# Reading a nanobody interface on a carrier domain

The target is a carrier domain-containing protein from Actinomycetes, possibly just one domain of it. The site spans helices and an adjoining loop, mixing hydrophobic side chains with charged, mostly acidic ones.

Target sequence: MVVRERLAAMVATASDGAVTAKEALAATVPLSALGVTSLAQMRLIDAVETEFGVEIDLSGEGFDLLDDLDALERYIAASGRSGS

Starting binder, a 125-residue nanobody: EVQLVESGGGLVQAGGSLRLFCAASGFTEPILYMAWLRQAPGKRREWVAYIRLFGKTKYADSVRDRFTISRDNAKNTVSLQMNSLKPEDTAIYFCAAISHLTRYSLESEEAYAHWGQGTQVTVSS

Predicted complex (target, then binder):
């Protein structure tokens, strides 16, 4: 499974198709500029945390992760490899 | 026009239980977080618990295992079940809500855009 493609599909689901997976993959602007609403962002947070077992802290860098699939993918990868 | 109205406060003996309710009205967007905060006499308002739109919860350490937050999205209500109450739980309890994401910590009062007027909880020893 390619995580970036999975995340793009999650954006499409979270936004009720307002932003398609293809649009999310091809984005050169923040996802919120494409019409990902606050409700869609909340759905995305919950979906990502559930599927990948991570926690997104909005008061840190987490707020900006919701706009950038590559950053979110890197965050997930780093969280999965953290020691313990 | 957005309103949060708390109820269920009162006087209760130490070790007792109380259930607070909060009804939200006038919101045009889904409420992303609903929370309870409290203010004891002479103290700053402190966060007690929050619940996300889809049900994930978090609790302050001082109330974990004694308090339970729950919400009903169809009715836009949140409740706080308070068990094993202690005199130090005496405070005005506020319902708070936000319908957008924020860079403020959700464990702080600054995160929340809408507030109820509060309901008094008094725990006697």
């Amino acid at each position: 499974m390619v995580v970036r493609e999975r995340l793009a599909a999650m954006v499409a689901t979270a936004s009720d198709g307002a932003v398609t997976a293809k649009e999310a993959l091809a984005a050169t602007v923040p996802l919120s500029a494409l019409g990902v609403t606050s409700l869609a962002q909340m759905r995305l947070i919950d979906a990502v945390e559930t599927e990948f077992g991570v926690e997104i802290d909005l008061s840190g860098e987490g707020f900006d992760l919701l706009d950038d699939l590559d950053a979110l993918e890197r965050y997930i990868a780093a969280s999965g490899r953290s020691g313990s | 026009e957005v309103q949060l109205v708390e109820s269920g406060g009162g006087l209760v003996q130490a070790g007792g239980s109380l259930r607070l309710f909060c009804a939200a009205s006038g919101f045009t967007e889904p409420i992303l977080y609903m929370a309870w905060l409290r203010q004891a006499p002479g103290k700053r308002r402190e966060w007690v618990a929050y619940i996300r739109l889809f049900g994930k919860t978090k609790y302050a350490d001082s109330v974990r295992d004694r308090f339970t937050i729950s919400r009903d999205n169809a009715k836009n209500t949140v409740s706080l079940q308070m068990n094993s109450l202690k005199p130090e739980d005496t405070a005005i309890y506020f319902c708070a809500a936000i319908s957008h994401l924020t860079r403020y910590s959700l464990e702080s009062e600054e995160a929340y855009a809408h507030w109820g007027q509060g309901t008094q909880v008094t725990v006697s020893s």

Numbering runs sequentially along each chain and follows no antibody scheme. All structures and binding effects here are computed, not measured, and may be mistaken.

The nanobody starts with all three binding loops on the target: CDR1 near target S38, L39 and M42, CDR2 along the helix from L39 to E49, and CDR3 reaching L58, F63 and D64. Each candidate is built on the current lead, the best design so far, and compared with it.

## Around the three binding loops

How does T102→G in CDR3 compare with the starting design?

Prediction: It probably outperforms it, and becomes the current lead.

Threonine and glycine alike only graze target L58 and F63. The gains lie elsewhere: the backbone of binder L101 hydrogen-bonds to target S38, binder R103 bonds to the backbone of target G60, and binder L32 meets target L39. Glycine's flexibility may let the loop settle more comfortably.

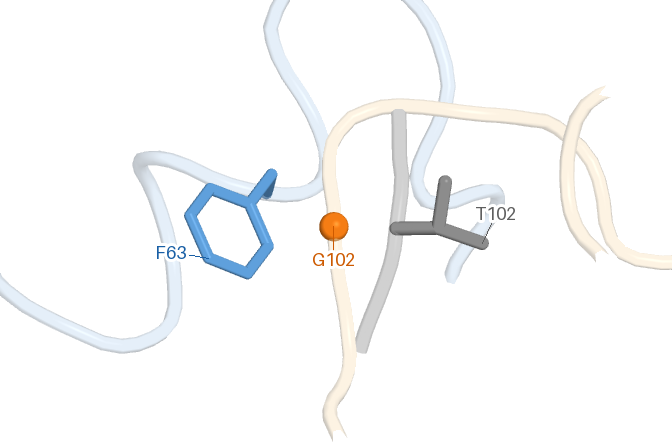
T102→G beside target F63, with the old side chain gray, the new one orange and target residues blue. Each close-up shows one of several predicted models, with close polar atoms joined by dashes; the description keeps to bonds found in a majority of the models.

Are L53→N in CDR2 and S105→I in CDR3 together likely to harm binding?

Prediction: Yes, likely very harmful.

In the current lead, binder L53 only brushes target L39, and binder S105 skims target D57 and S59. The candidate cannot be placed reliably on the target, so contacts do not explain the drop, and neither change can be singled out.

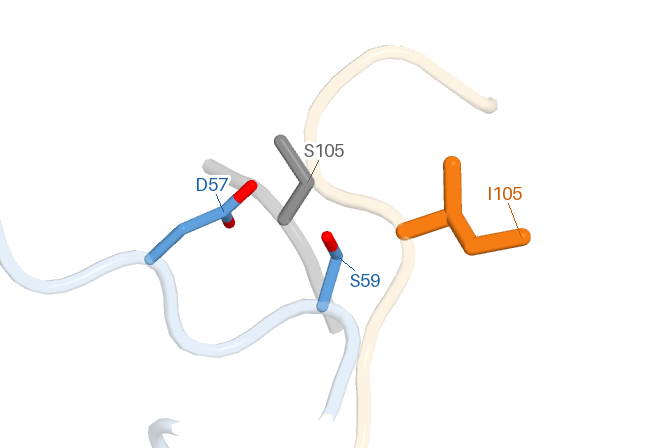
S105→I near target D57 and S59.

Is K56→R in CDR2 worth pursuing?

Prediction: No, it is expected to bind worse.

Either side chain forms a salt bridge with target E49. Binder L101 gains contact with target M42, while binder R103 loses its hydrogen bond to target G60. The bulkier arginine may fit poorly among its present neighbours, which include the positively charged binder R52.

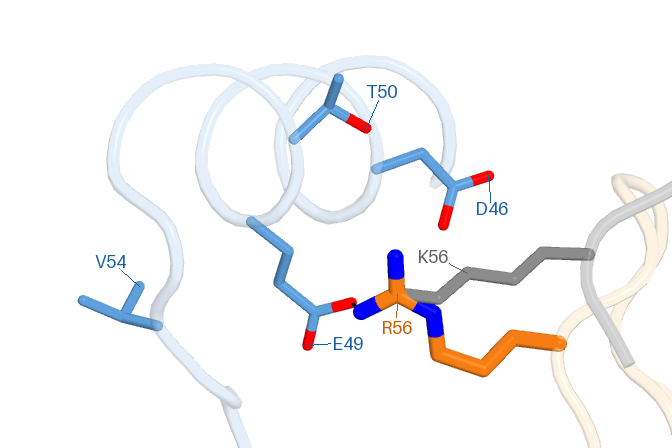
K56→R with target D46, E49, T50 and V54.

Would adopting Y33→H in CDR1 and S99→T in CDR3 improve the current lead?

Prediction: No, a large setback.

Histidine rests against target M42 as tyrosine does, and binder position 99 stays at the fringe of target S38. Elsewhere, CDR3 gains some contacts, but packing on target L39 and L58 is reduced and binder K58 loses its salt bridge to target E55. That rearrangement may be the cost, though the changes' effects cannot be separated.

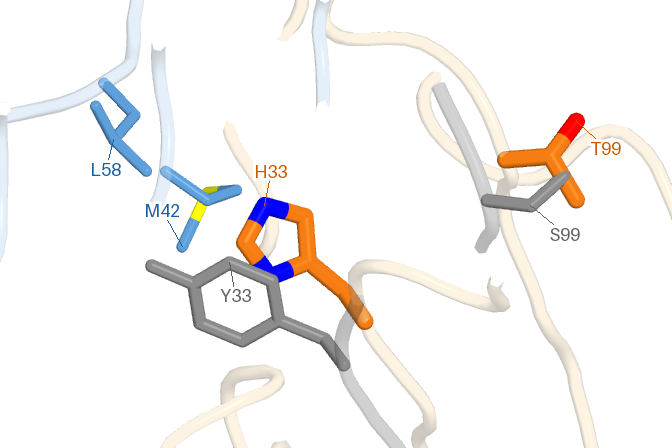
Y33→H and S99→T with target M42 and L58.

## Charged residues of the helix and loop

How does F54→E in CDR2 measure up against the current lead?

Prediction: It probably does better, and is carried forward.

Phenylalanine lies against target L39, M42 and R43. Glutamate gives up L39 but keeps the others and adds a salt bridge with R43, while binder L53 and L101 close onto target M42. Beside an arginine, a complementary charge appears more useful than an aromatic ring.

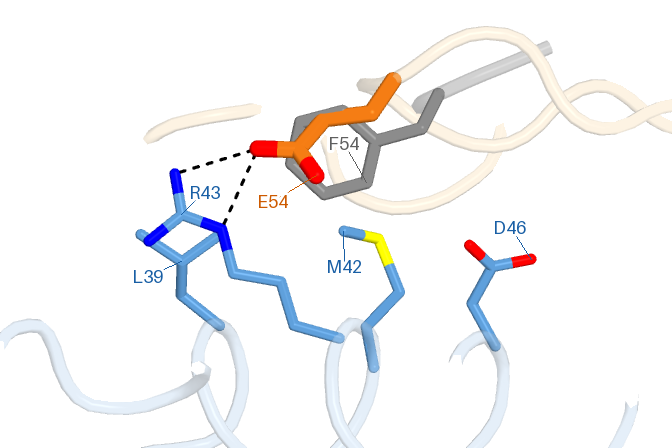
F54→E among target L39, M42, R43 and D46.

Is E107→Y in CDR3 likely to harm binding?

Prediction: Yes, probably severely.

Binder E107 sits near target E55, a like charge. Tyrosine removes that repulsion, hydrogen-bonds to target D57 and lies against D57 and S59. However, binder E54 loses its salt bridge to target R43, and binder L101 leaves target Q41 and M42. The local gain seems to come at the expense of the wider fit.

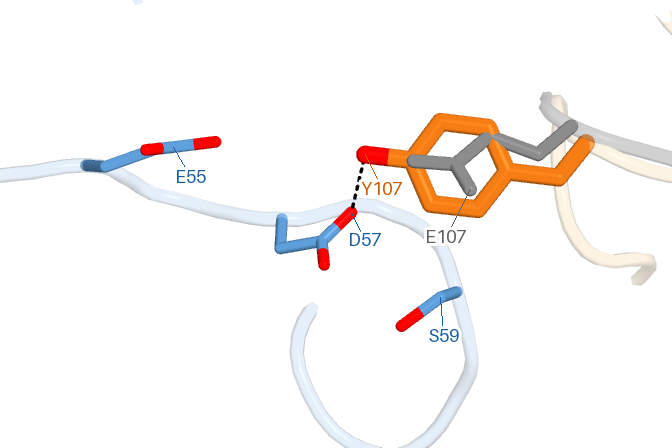
E107→Y near target E55, D57 and S59, with the old binder laid onto the new pose.

Is a candidate combining R52→T and K56→R in CDR2 worth pursuing?

Prediction: Yes, it is expected to bind better, and both changes join the current lead.

Beforehand, binder R52 forms salt bridges with target D46 and E49, which binder K56 by now scarcely reaches. Afterwards, R56 takes over those bridges and packs against the same acids, while T52 keeps contact with target M42. Since K56→R alone fares worse in an earlier lead, shrinking position 52 may give it room. R52→T is never tested alone, however, and E54 has also arrived in between.

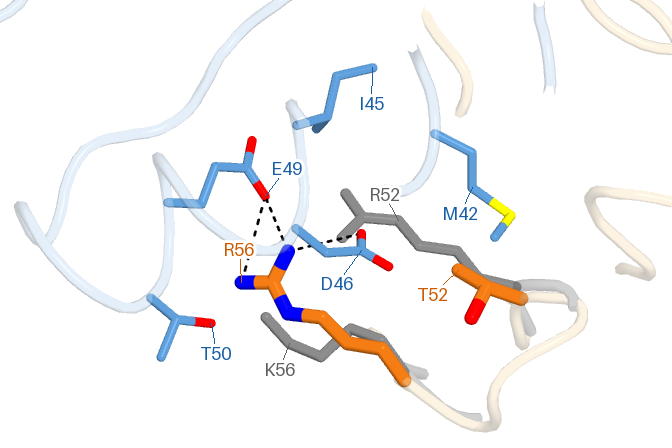
R52→T and K56→R with target M42, I45, D46, E49 and T50.

Would the reversal E54→F now improve the current lead?

Prediction: No, a major setback.

Phenylalanine regains target L39 but cannot form the salt bridge with target R43, and binder T52 loses touch with target M42. The preference for glutamate thus holds in both CDR2 settings, supporting the idea that the charge pair matters.

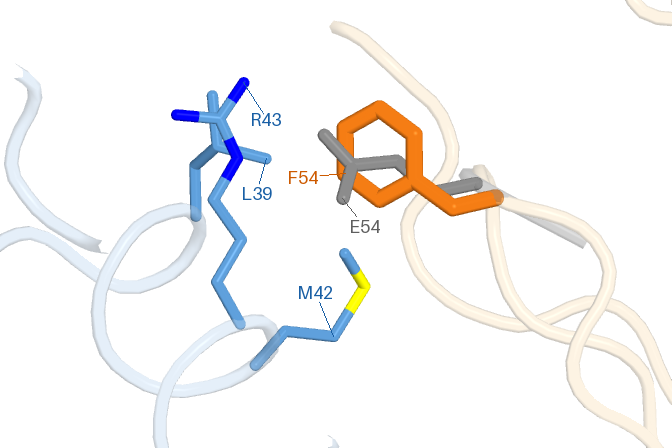
E54→F beside target L39, M42 and R43.

## CDR1 at the helix, CDR3 at the loop

How does L32→M in CDR1 compare with the current lead?

Prediction: It probably underperforms by a wide margin.

Leucine nestles against target S38, L39 and M42. With methionine, no dependable binding arrangement emerges. Both are hydrophobic, so leucine's branched shape may be what this spot needs.

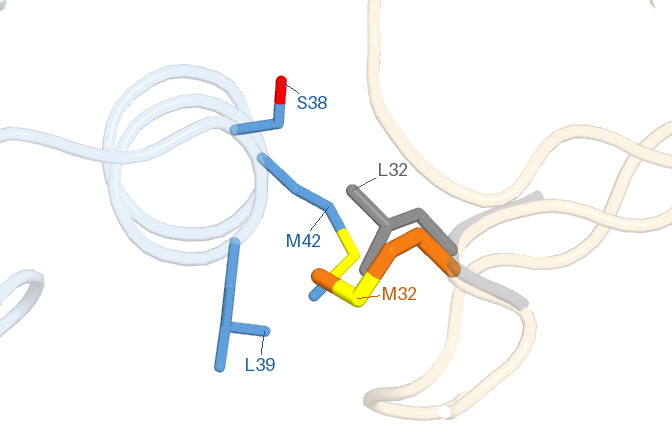
L32→M with target S38, L39 and M42, the candidate laid onto the earlier design's pose.

Is G102→Y in CDR3 likely to harm binding?

Prediction: No, likely neutral, and G102 stays.

Tyrosine, like glycine, hardly engages target L58 and F63, although binder R103 adds packing against target S59 and G60. This tempers the flexibility explanation: if a large ring does as well, the earlier gain may owe more to removing threonine, which branches close to the backbone, than to adding glycine.

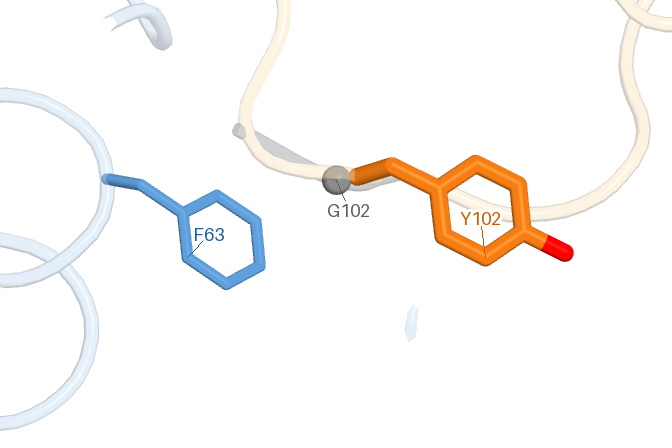
G102→Y beside target F63.

Is Y104→A in CDR3 worth pursuing?

Prediction: Not for binding, which is expected to stay about the same.

Tyrosine makes only glancing contact with target L58 and S59, as does alanine. The ring apparently contributes little to the interface. The current lead keeps Y104.

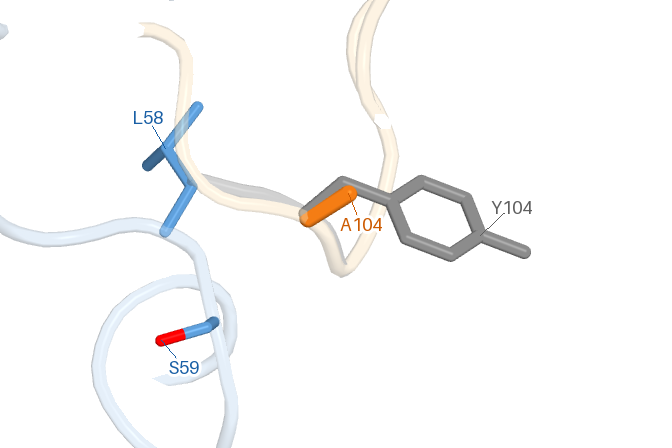
Y104→A near target L58 and S59.

Would switching to Y104→R with S105→G in CDR3 improve the current lead?

Prediction: No, it is a sideways move and is not kept.

Both positions remain at the margin of the target's D57 to S59 stretch, and the arginine finds no salt bridge. Binder R103 loses its hydrogen bond to target G60 without evident cost, so that bond alone probably does not explain the earlier outcomes.

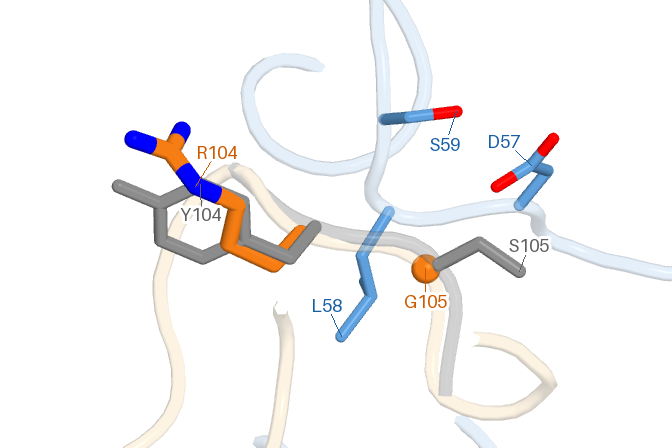
Y104→R and S105→G with target D57, L58 and S59.

## CDR1 and CDR2 along the helix

How does R56→N in CDR2 fare against the current lead?

Prediction: It probably falls far short.

Arginine lies against target D46 and E49 and pairs with their charges. The shorter, neutral asparagine offers just a hydrogen bond to D46. With binder R52 already replaced, this acidic patch seems to be left without a positive partner.

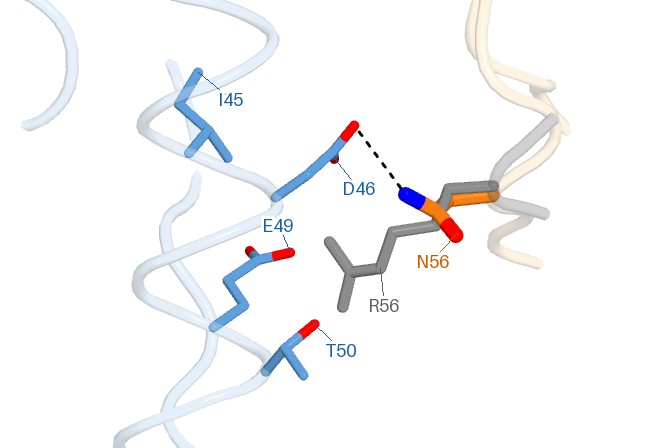
R56→N with target I45, D46, E49 and T50.

Is L32→T in CDR1 likely to harm binding?

Prediction: Yes, likely by a great deal.

As with methionine, the model finds no trustworthy placement. Threonine is smaller and more polar than leucine and presumably cannot cover target S38, L39 and M42 in the same way. Such different replacements faring so poorly suggests a close requirement for shape.

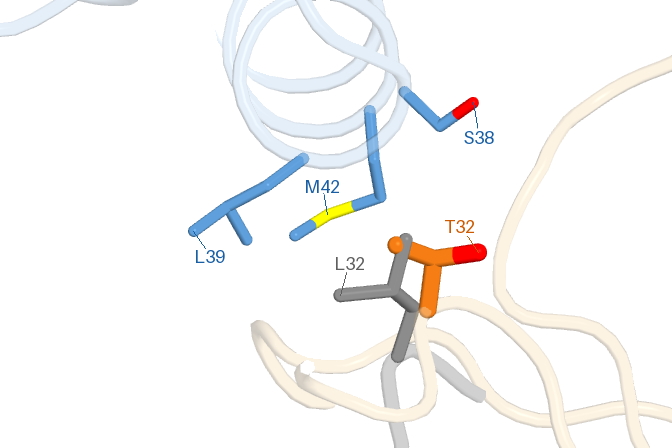
L32→T beside target S38, L39 and M42.

Is Y33→L in CDR1 worth pursuing?

Prediction: No, it is expected to bind far worse.

Tyrosine presses against target M42, whereas leucine scarcely reaches it. Binder L53 and E54 also lose their contact with M42, though binder L101 gains it. Aromatic rings often pair well with methionine, and this one may also help seat CDR2. The earlier histidine candidate hints that not every ring will do, but it carries another change too.

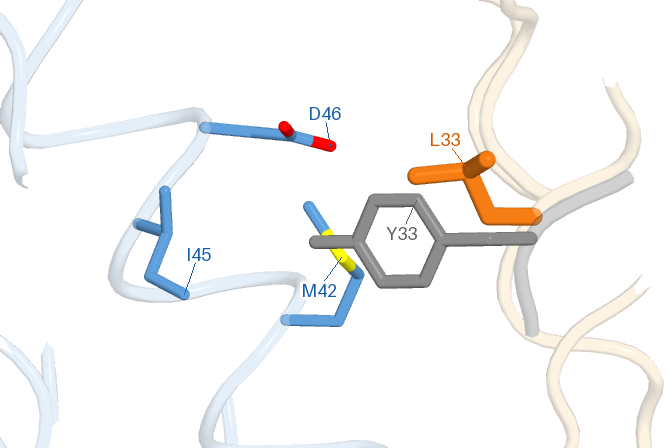
Y33→L with target M42, I45 and D46.

Would combining Y33→L in CDR1 with E54→F in CDR2 improve the current lead?

Prediction: No, a large step back.

Binder L33 has no lasting target contact, and F54 lies against target M42, R43 and D46 without a salt bridge. Binder L53 leaves target M42, binder R56 loses packing on target D46, and binder K58 loses its bridge to target E55. Added CDR3 contacts apparently cannot compensate, and neither change rescues the other.

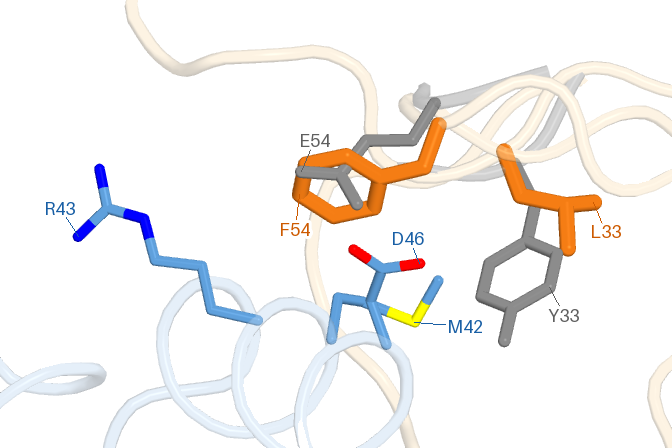
Y33→L and E54→F with target M42, R43 and D46, the old binder laid onto the new pose.

## The whole interface

The best design carries R52→T, F54→E, K56→R and T102→G. It is predicted to bind far better than the starting nanobody, with a confidently modelled interface.

Final sequence: EVQLVESGGGLVQAGGSLRLFCAASGFTEPILYMAWLRQAPGKRREWVAYITLEGRTKYADSVRDRFTISRDNAKNTVSLQMNSLKPEDTAIYFCAAISHLGRYSLESEEAYAHWGQGTQVTVSS

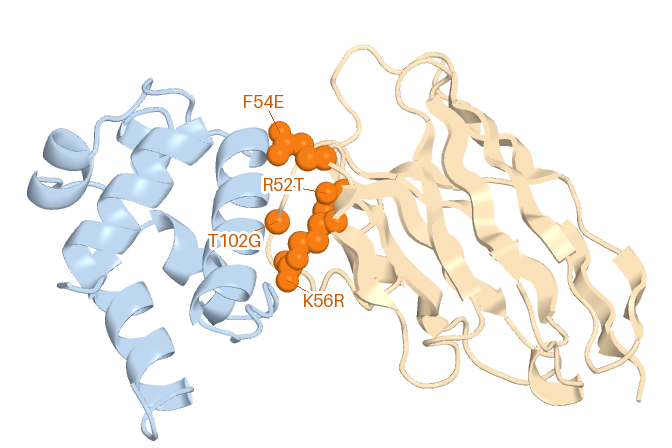
The final complex, with the target pale blue, the binder pale orange and side chains that differ from the start as orange spheres.

The predictions favor a snug cover over target M42, with leucine at binder position 32 and tyrosine at 33, joined by T52 and L53. Along the same helix they favor matched charges: glutamate at 54 for target R43, and arginine at 56, accompanied by threonine at 52, for target D46 and E49.

Further across the modelled site, binder K58 pairs with target E55, binder L101 and L106 lie against target L58, and binder R103 meets target F63 and D64, though no candidate tests these binder positions directly. Position 102 accepts glycine or tyrosine, and 104 tolerates quite different side chains.

The predictions argue against methionine or threonine at 32, leucine at 33, phenylalanine at 54, asparagine at 56 and tyrosine at 107, and against the pairs L53→N with S105→I and Y33→H with S99→T. Above all, they favor keeping the packing around target M42 and the neighbouring charge pairs intact.